A nanobody binding this site had to cover exposed aromatic rings, which offer broad greasy surfaces, while accommodating the polar and charged groups of the strands and loops around them. The target was a DUF1905 domain-containing protein from the Parcubacteria group.

Target sequence: MKKVYSFGARVWLWPGIGGWHFVNVPDSISKDIRKNLGKGMIKIFASVGKTKWGTSLFPHKNSKAEFGYLISVKKIIRKKENIFENDTIKVVFNLK

Starting nanobody: QVQLQESGGGLVEAGGSLRLSCLGSGLISSISIMGWFRQAPGKEREFVASIFRYAGITNYADSVKGRFTISRDNAKNTVYLQMSSLKPEDTAVYYCAGGRGGGNLVWGQGTQVTVSS

Modelled complex:
Amino acid sequence: MKKVYSFGARVWLWPGIGGWHFVNVPDSISKDIRKNLGKGMIKIFASVGKTKWGTSLFPHKNSKAEFGYLISVKKIIRKKENIFENDTIKVVFNLK
Amino acid sequence: QVQLQESGGGLVEAGGSLRLSCLGSGLISSISIMGWFRQAPGKEREFVASIFRYAGITNYADSVKGRFTISRDNAKNTVYLQMSSLKPEDTAVYYCAGGRGGGNLVWGQGTQVTVSS
Repeated sequence: MKKVYSFGARVWLWPGIGGWHFVNVPDSISKDIRKNLGKGMIKIFASVGKTKWGTSLFPHKNSKAEFGYLISVKKIIRKKENIFENDTIKVVFNLK
Repeated sequence: QVQLQESGGGLVEAGGSLRLSCLGSGLISSISIMGWFRQAPGKEREFVASIFRYAGITNYADSVKGRFTISRDNAKNTVYLQMSSLKPEDTAVYYCAGGRGGGNLVWGQGTQVTVSS
């Protein structure tokens, strides 16, 4: 059963090795995913624009301390889609 | 609404060890990634190590791999940096930082580490 999720989110940067860029998965989507899955990393297929890649949902907590997820936007994806910090992008993904 | 407080800095001889602590207060659970940065006099602040608090994934600068270990204790809202085989070039102010999603980082005030030869 492959449910597909779609959302817009702002890209933000953790300033460390690798230049980690993230988007936050909206709380409504995160709650739907969490119903049947643990709180660890979850493998997904993601796409932005015309580029698709395999990655994972990274566990995190929102500002209300509720459990949620982040998606890493890898360097090669950012190059292909011309994505920079603070851009708003539309992400589509499904669970593997 | 999140504050970070470093501790554990000091003077240590080359080859020695030191453990830094970073205690978070406020809505610390919203901080998904934490790390250590350092700044030597006259140099730019540089990345040392990071940890994803809820996934346990760690990253290290090449200059500290094998000598430093980052860890966390989420029950105590604390992240640690265990430093071993210290060198004079590790001398710096060490800062704790946290990312809460959405891009704005939280920084501590720093703790001095001095490694004498």

Numbering runs sequentially along each chain and follows no antibody scheme. All structures and changes in binding were computed, and none was measured. Mutations were always in the binder, and each variant was compared with the parent sequence, the best design up to that point.

## Variant 1: CDR2 and CDR3

Asn59→Gln + Gly103→Ile gave a gain in predicted affinity and became the parent sequence. Asn59 had only grazed the target's Trp20, whereas the longer glutamine packed against it and hydrogen-bonded to the backbone of target Ile17. Ile103 found no steady partner, and binder Gly102 lost its backbone hydrogen bond to target Arg10. Glutamine's reach was the likelier benefit, though untested alone.

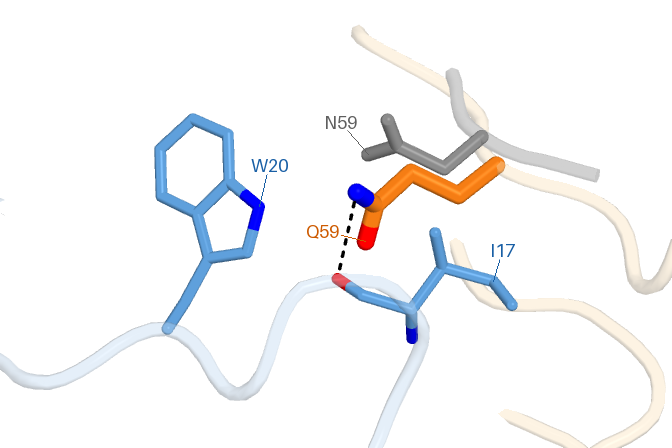
Asn59→Gln beside target Ile17 and Trp20, with the old side chain gray, the new one orange and target residues blue. Throughout, dashed lines are the polar contacts of just the one model drawn; some don't hold up in repeat predictions, and the text doesn't count them.

## Variant 2: CDR1 and CDR2

The binder bearing Ile33→Asn + Gln59→Leu fell far below the parent sequence in predicted binding, and could not be placed reliably. Ile33 had lain against the target's Trp12 and Trp14, where a polar amide was probably a poor substitute. Leucine also lacked the group that Gln59 had used to bond to target Ile17.

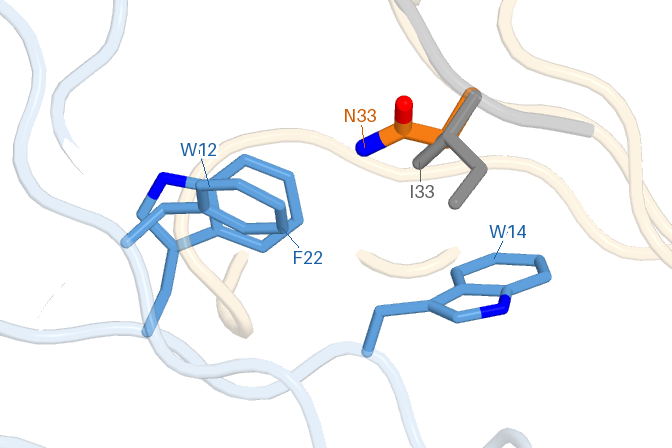
Ile33→Asn laid onto the earlier pose, with target Trp12, Trp14 and Phe22.

## Variant 3: positions 52 and 54

For Phe52→Glu + Tyr54→Phe, predicted binding was sharply down, and the pose was uncertain. Phe52 had nestled among the target's Trp20, Phe22 and Phe58, where burying a carboxylate would be costly. That seemed a greater disturbance than removing the hydroxyl from Tyr54, which had rested on target Pro59, His60 and Lys61.

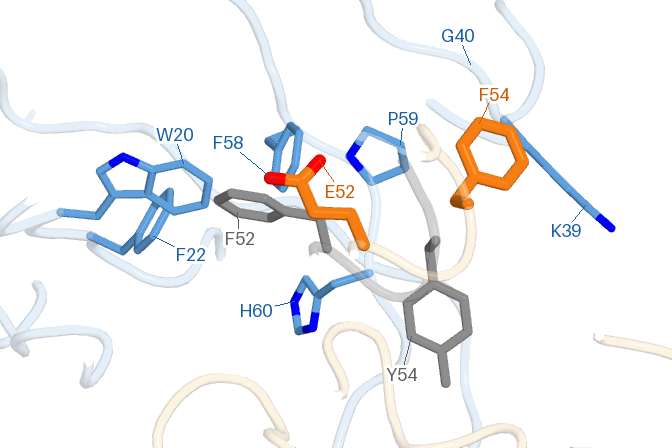
Phe52→Glu + Tyr54→Phe near target Trp20, Phe22, Phe58, Pro59 and His60.

## Variant 4: across the three loops

With Ser32→Gly + Tyr54→Pro + Gly101→Arg + Leu105→Ile, the binder was predicted to grip far worse. No dependable complex emerged. The mutations removed Ser32's hydroxyl, which had bonded to target His60, and Tyr54's ring. They also added a bulky charge in CDR3 and reshaped the side chain covering target Trp14 and Pro15. Their effects could not be separated.

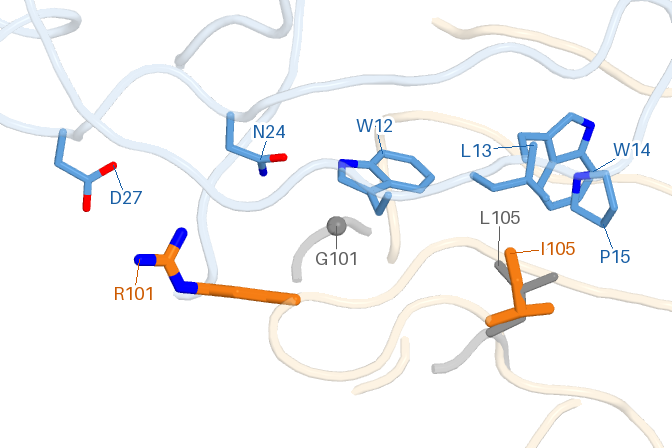
Gly101→Arg and Leu105→Ile laid onto the earlier pose, near target Trp12, Trp14, Pro15 and Asn24.

## Variant 5: positions 32 and 50

Ser32→Arg + Ser50→Gly brought a large loss of predicted affinity and left the binding mode unresolved. Arginine may have been too long for the place where serine had bonded to target His60, while glycine gave up the side chain that had touched target Trp14.

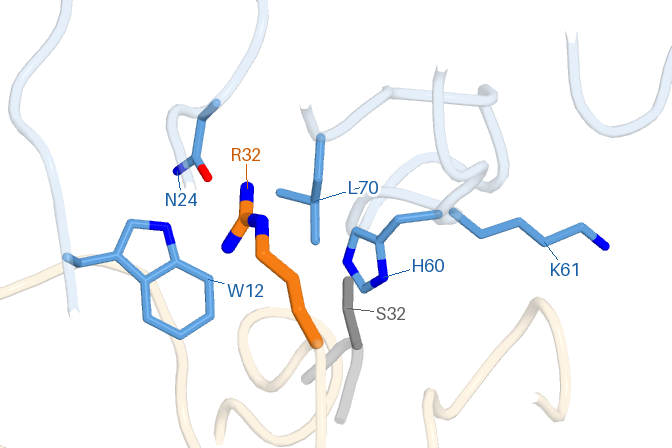
Ser32→Arg near target Asn24, His60, Lys61 and Leu70.

## Variant 6: positions 34 and 103

The binder carrying Met34→Val + Ile103→Gly performed like the parent sequence in the prediction and was not kept. Methionine and valine alike only brushed target Trp14. With glycine back at 103, binder Gly102 regained its bond to target Arg10, but binder Ile33 left target Trp12, perhaps an even trade.

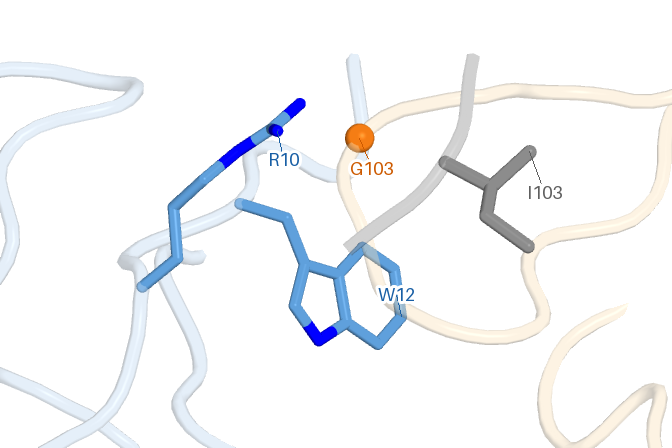
Ile103→Gly beside target Arg10 and Trp12.

## Variant 7: positions 35 and 52

Predicted binding for Gly35→Ile + Phe52→Tyr dropped steeply, with no trustworthy pose. Isoleucine added bulk where glycine had skimmed target Trp14, and tyrosine brought a hydroxyl to the ring held by target Trp20, Phe22 and Phe58. Either could have crowded the interface.

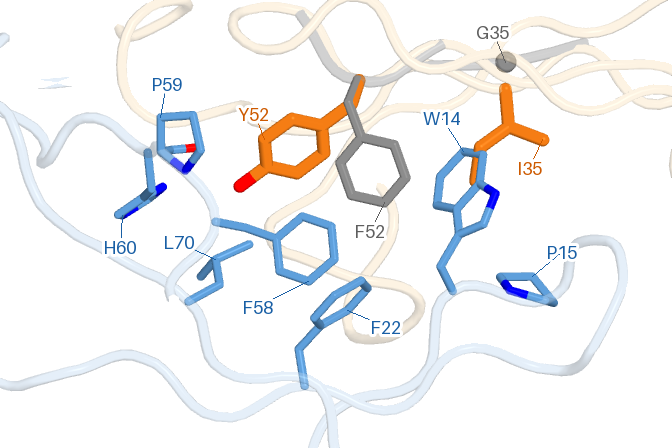
Gly35→Ile + Phe52→Tyr laid onto the earlier pose, near target Trp14, Phe22 and Phe58.

## Variant 8: CDR1 and CDR3

With Ser32→Thr + Gly99→Asn + Gly101→Leu + Ile103→Gly, the modelled grip improved, and this became the parent sequence. Thr32 exchanged serine's hydrogen bond for packing on target His60 and Leu70. Where glycines had made only glancing contact, Asn99 lay against target Trp12, and Leu101 covered target Asn62 and Ser63 while its backbone bonded to Asn24.

Gly103 stayed marginal. Binder Ile33 shifted from target Trp12 to Phe22, and binder Tyr54 reached target Phe67. Fuller packing plausibly explained the gain, although no single mutation could be credited.

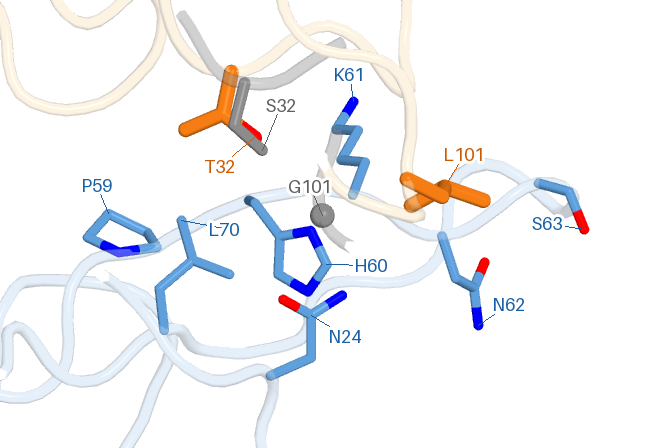
Ser32→Thr and Gly101→Leu with target Asn24, His60, Asn62, Ser63 and Leu70.

## Variant 9: positions 98 and 101

Gly98→Asn + Leu101→Phe caused a large loss in computed affinity. Phenylalanine still covered target Asn62 and Ser63, but the backbone bond to Asn24 disappeared, and binder Ala55 left target Met41. Asn98, like glycine, scarcely met target Trp14. These modest changes did not fully explain the size of the loss.

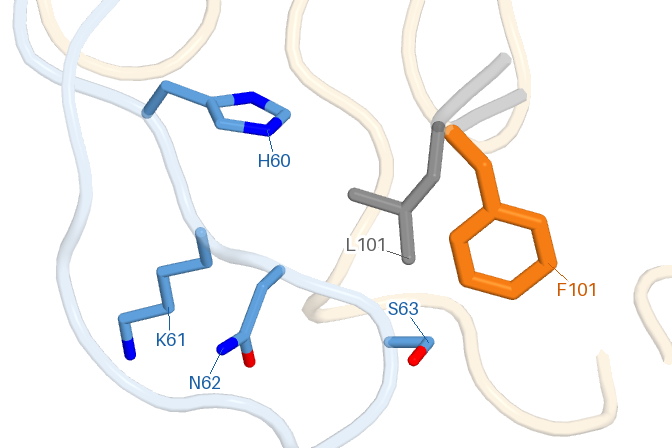
Leu101→Phe beside target His60, Lys61, Asn62 and Ser63.

## Variant 10: positions 33 and 101

The binder bearing Ile33→Val + Leu101→Ser underperformed the parent sequence in the prediction. Valine kept target Trp14 but no longer reached Phe22. Serine touched target His60 in place of Asn24, Asn62 and Ser63. Binder Thr32, Phe52 and Tyr54 also lost contacts, suggesting that the smaller side chains loosened the wider fit.

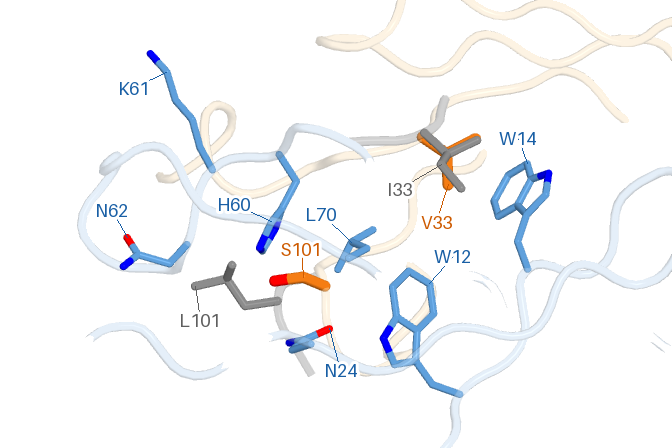
Ile33→Val + Leu101→Ser near target Trp14, Asn24, His60 and Asn62.

## Variant 11: positions 57 and 99

For Ile57→Leu + Asn99→Arg, predicted binding was down. Leucine preserved the packing on target Met41 and Phe58. Arginine extended from target Trp12 to Trp14 and bonded to the Leu13 backbone, while binder Thr32 lost target Leu70. The contacts did not readily account for the decline.

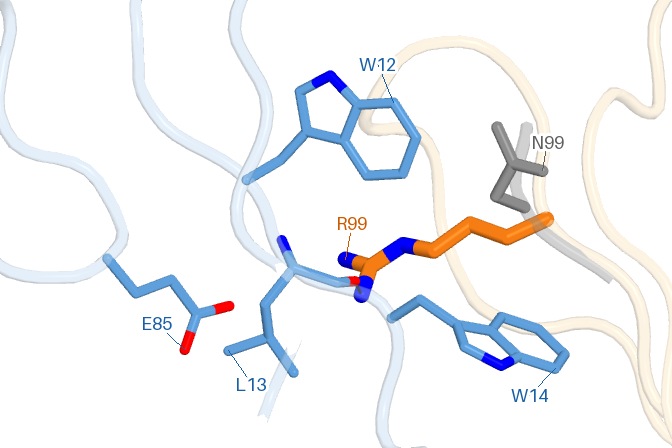
Asn99→Arg with target Trp12, Leu13, Trp14 and Glu85.

## Variant 12: across the three loops

With Thr32→Asn + Ile33→Met + Ser50→Met + Gly102→Ile, the expected grip was much weaker and the placement doubtful. Branched side chains that had fitted target His60, Leu70, Trp14 and Phe22 were replaced. Added bulk may also have crowded target Trp14 at position 50, or distorted the Gly102 backbone that had bonded to target Arg10.

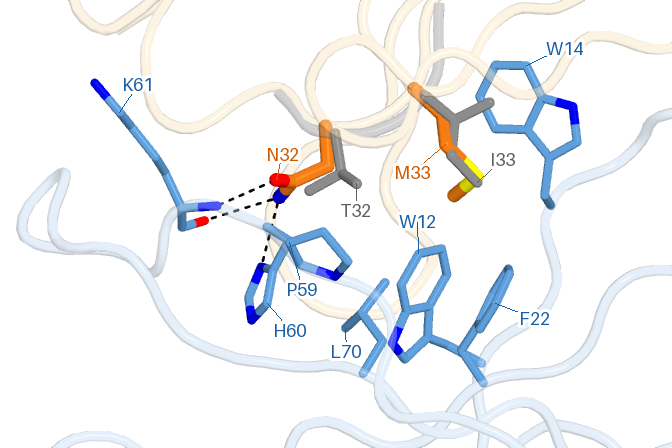
Thr32→Asn and Ile33→Met near target Trp14, Phe22, His60 and Leu70.

## Variant 13: positions 52 and 54

Phe52→Pro + Tyr54→Asp produced a large loss of predicted affinity, without a credible pose. CDR2 gave up both the ring among target Trp20, Phe22 and Phe58 and the ring spanning target Pro59, His60, Lys61 and Phe67. Neither replacement offered comparable surface, and proline may have bent the backbone.

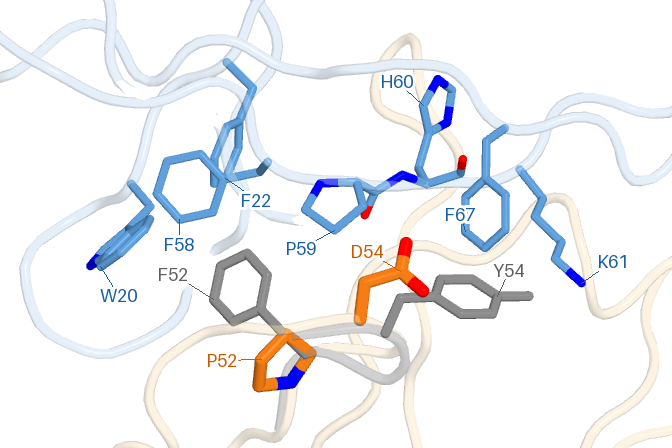
Phe52→Pro + Tyr54→Asp laid onto the earlier pose, with target Trp20, Phe22, Phe58, His60 and Phe67.

## Variant 14: positions 55 and 101

The binder carrying Ala55→Gly + Leu101→Pro was predicted to trail the parent sequence. Proline retained leucine's partners, but glycine lost alanine's hold on target Met41 and Pro59. Nearby, binder Tyr54 left target Lys61 and Phe67, and binder Ile57 moved from target Met41 to Trp20. Alanine's methyl may have helped to seat CDR2.

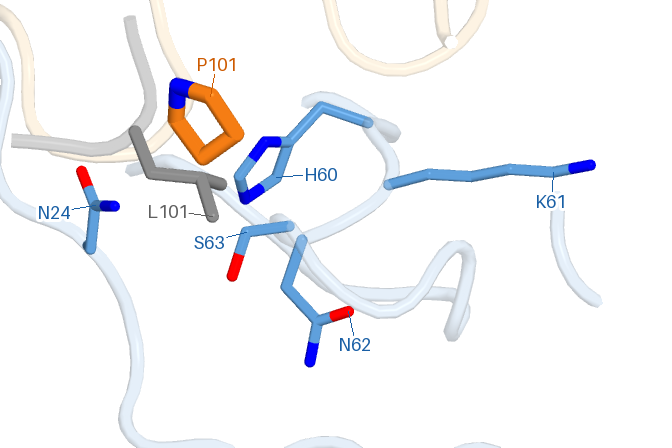
Leu101→Pro with target Asn24, Asn62 and Ser63.

## Variant 15: positions 101 and 105

Predicted binding fell for Leu101→Tyr + Leu105→Ile. Isoleucine covered target Trp14 and Pro15 as leucine had. Tyrosine packed on target His60 and Asn62, giving up Ser63 and the backbone bond to Asn24, and binder Tyr54 lost target Phe67. As with phenylalanine, a ring at 101 seemed to displace the loop.

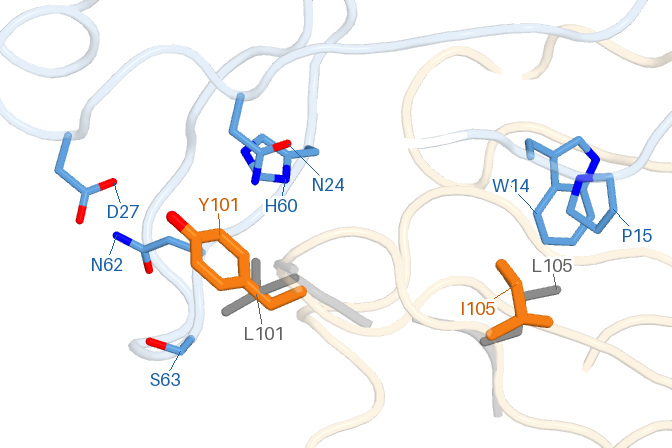
Leu101→Tyr + Leu105→Ile near target Trp14, Pro15, Asn24, His60 and Asn62.

## Variant 16: positions 34 and 104

With Met34→Val + Asn104→Thr, the binder was predicted to grip better, and it became the parent sequence. Position 34 still only grazed target Trp14, and neither residue at 104 held a steady contact, so the contacts left the gain unexplained. Met34→Val had also appeared in neutral variant 6, but in a different setting, which prevented assigning credit to Thr104.

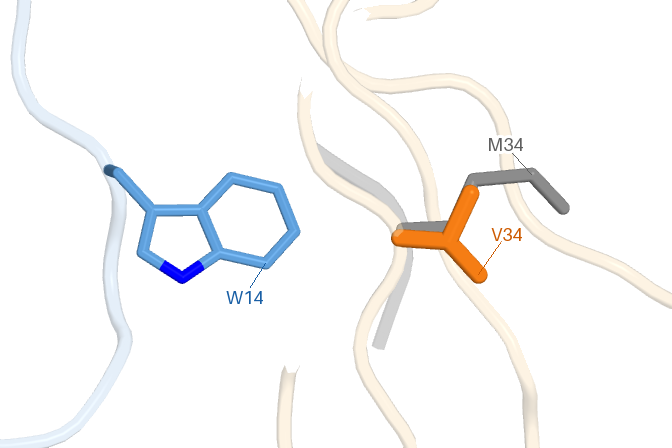
Met34→Val beside target Trp14.

## Variant 17: CDR2 and CDR3

Ser50→Tyr + Gln59→Tyr + Gly98→Asp + Leu105→Gln led to a large loss in computed affinity and an unreliable pose. Around target Trp14, a large ring replaced serine, a charge replaced glycine and an amide replaced leucine. Another ring supplanted the glutamine against target Ile17 and Trp20. Crowding and buried polarity were both plausible causes.

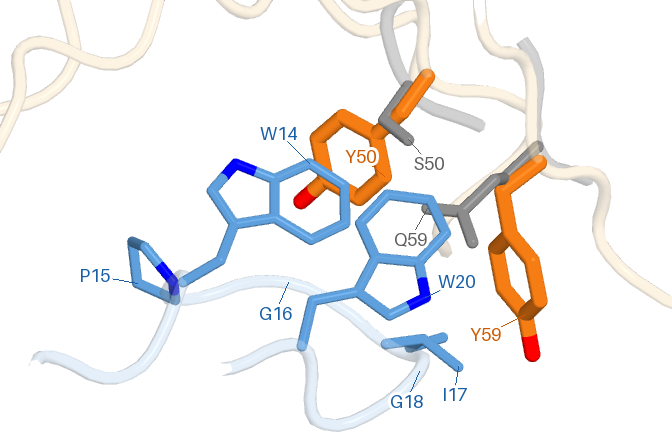
Ser50→Tyr and Gln59→Tyr near target Trp14, Pro15, Ile17 and Trp20.

## Variant 18: positions 32 and 54

The binder bearing Thr32→Ser + Tyr54→Phe fell short of the parent sequence in predicted binding. Phenylalanine kept all of tyrosine's partners. Serine hydrogen-bonded to target His60 but lost threonine's packing there and on Leu70. This suggested that the methyl mattered more than the bond, although the missing tyrosine hydroxyl may have contributed.

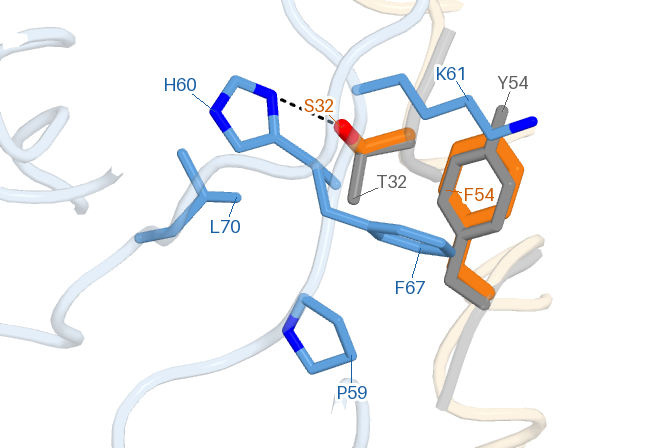
Thr32→Ser + Tyr54→Phe with target Pro59, His60, Lys61, Phe67 and Leu70.

## Variant 19: across the three loops

For Ser30→Asp + Phe52→Tyr + Gly102→Ala + Gly103→Ser, predicted binding was far down, and no pose could be trusted. Ser30 had only skirted target Lys61 and Asn62. Tyrosine again brought a hydroxyl toward target Trp20, Phe22 and Phe58, while replacing the glycines may have restricted the turn beside target Arg10.

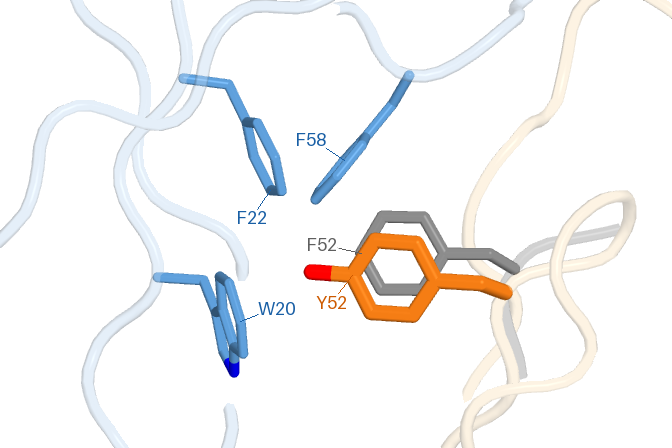
Phe52→Tyr among target Trp20, Phe22 and Phe58.

## What the target asked of a binder

Variant 16 was the best overall, carrying Ser32→Thr + Met34→Val + Asn59→Gln + Gly99→Asn + Gly101→Leu + Asn104→Thr. Its predicted binding far exceeded that of the starting nanobody, though its modelled interface was only moderately certain.

Final sequence: QVQLQESGGGLVEAGGSLRLSCLGSGLISSITIVGWFRQAPGKEREFVASIFRYAGITQYADSVKGRFTISRDNAKNTVYLQMSSLKPEDTAVYYCAGNRLGGTLVWGQGTQVTVSS

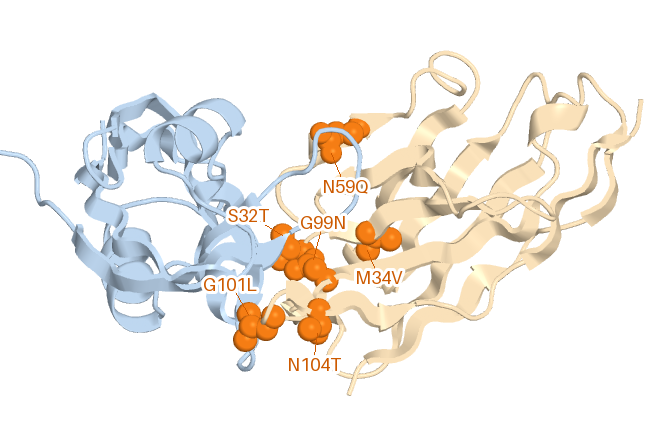
The final complex, with the target pale blue, the binder pale orange and side chains differing from the start as orange spheres.

The predictions favored close nonpolar coverage of the target's aromatic residues. In the binder, Phe52 sat among target Trp20, Phe22 and Phe58, flanked by Tyr54 on the target's Pro59 to Lys61 stretch and by Ala55 and Ile57 on target Met41. Binder Ile33, Phe37, Leu105 and the small Ser50 enclosed target Trp14, while framework Phe47 covered target Gly16 and Ile17.

At the rim, they favored moderately sized binder side chains: Thr32 against target His60 and Leu70, Gln59 reaching target Trp20, and Asn99 on target Trp12. Leu101 and Gly102 presented their backbones to target Asn24 and Arg10. Val34 and Thr104 were favored together, for no evident reason.

Because mutations always came in groups, the cautions remained inferences. The predictions argued against replacing binder Phe52, even with tyrosine, removing the ring at 54, shrinking 33 or 55, placing a ring at 101, and bringing bulk or charge close to the target's Trp14.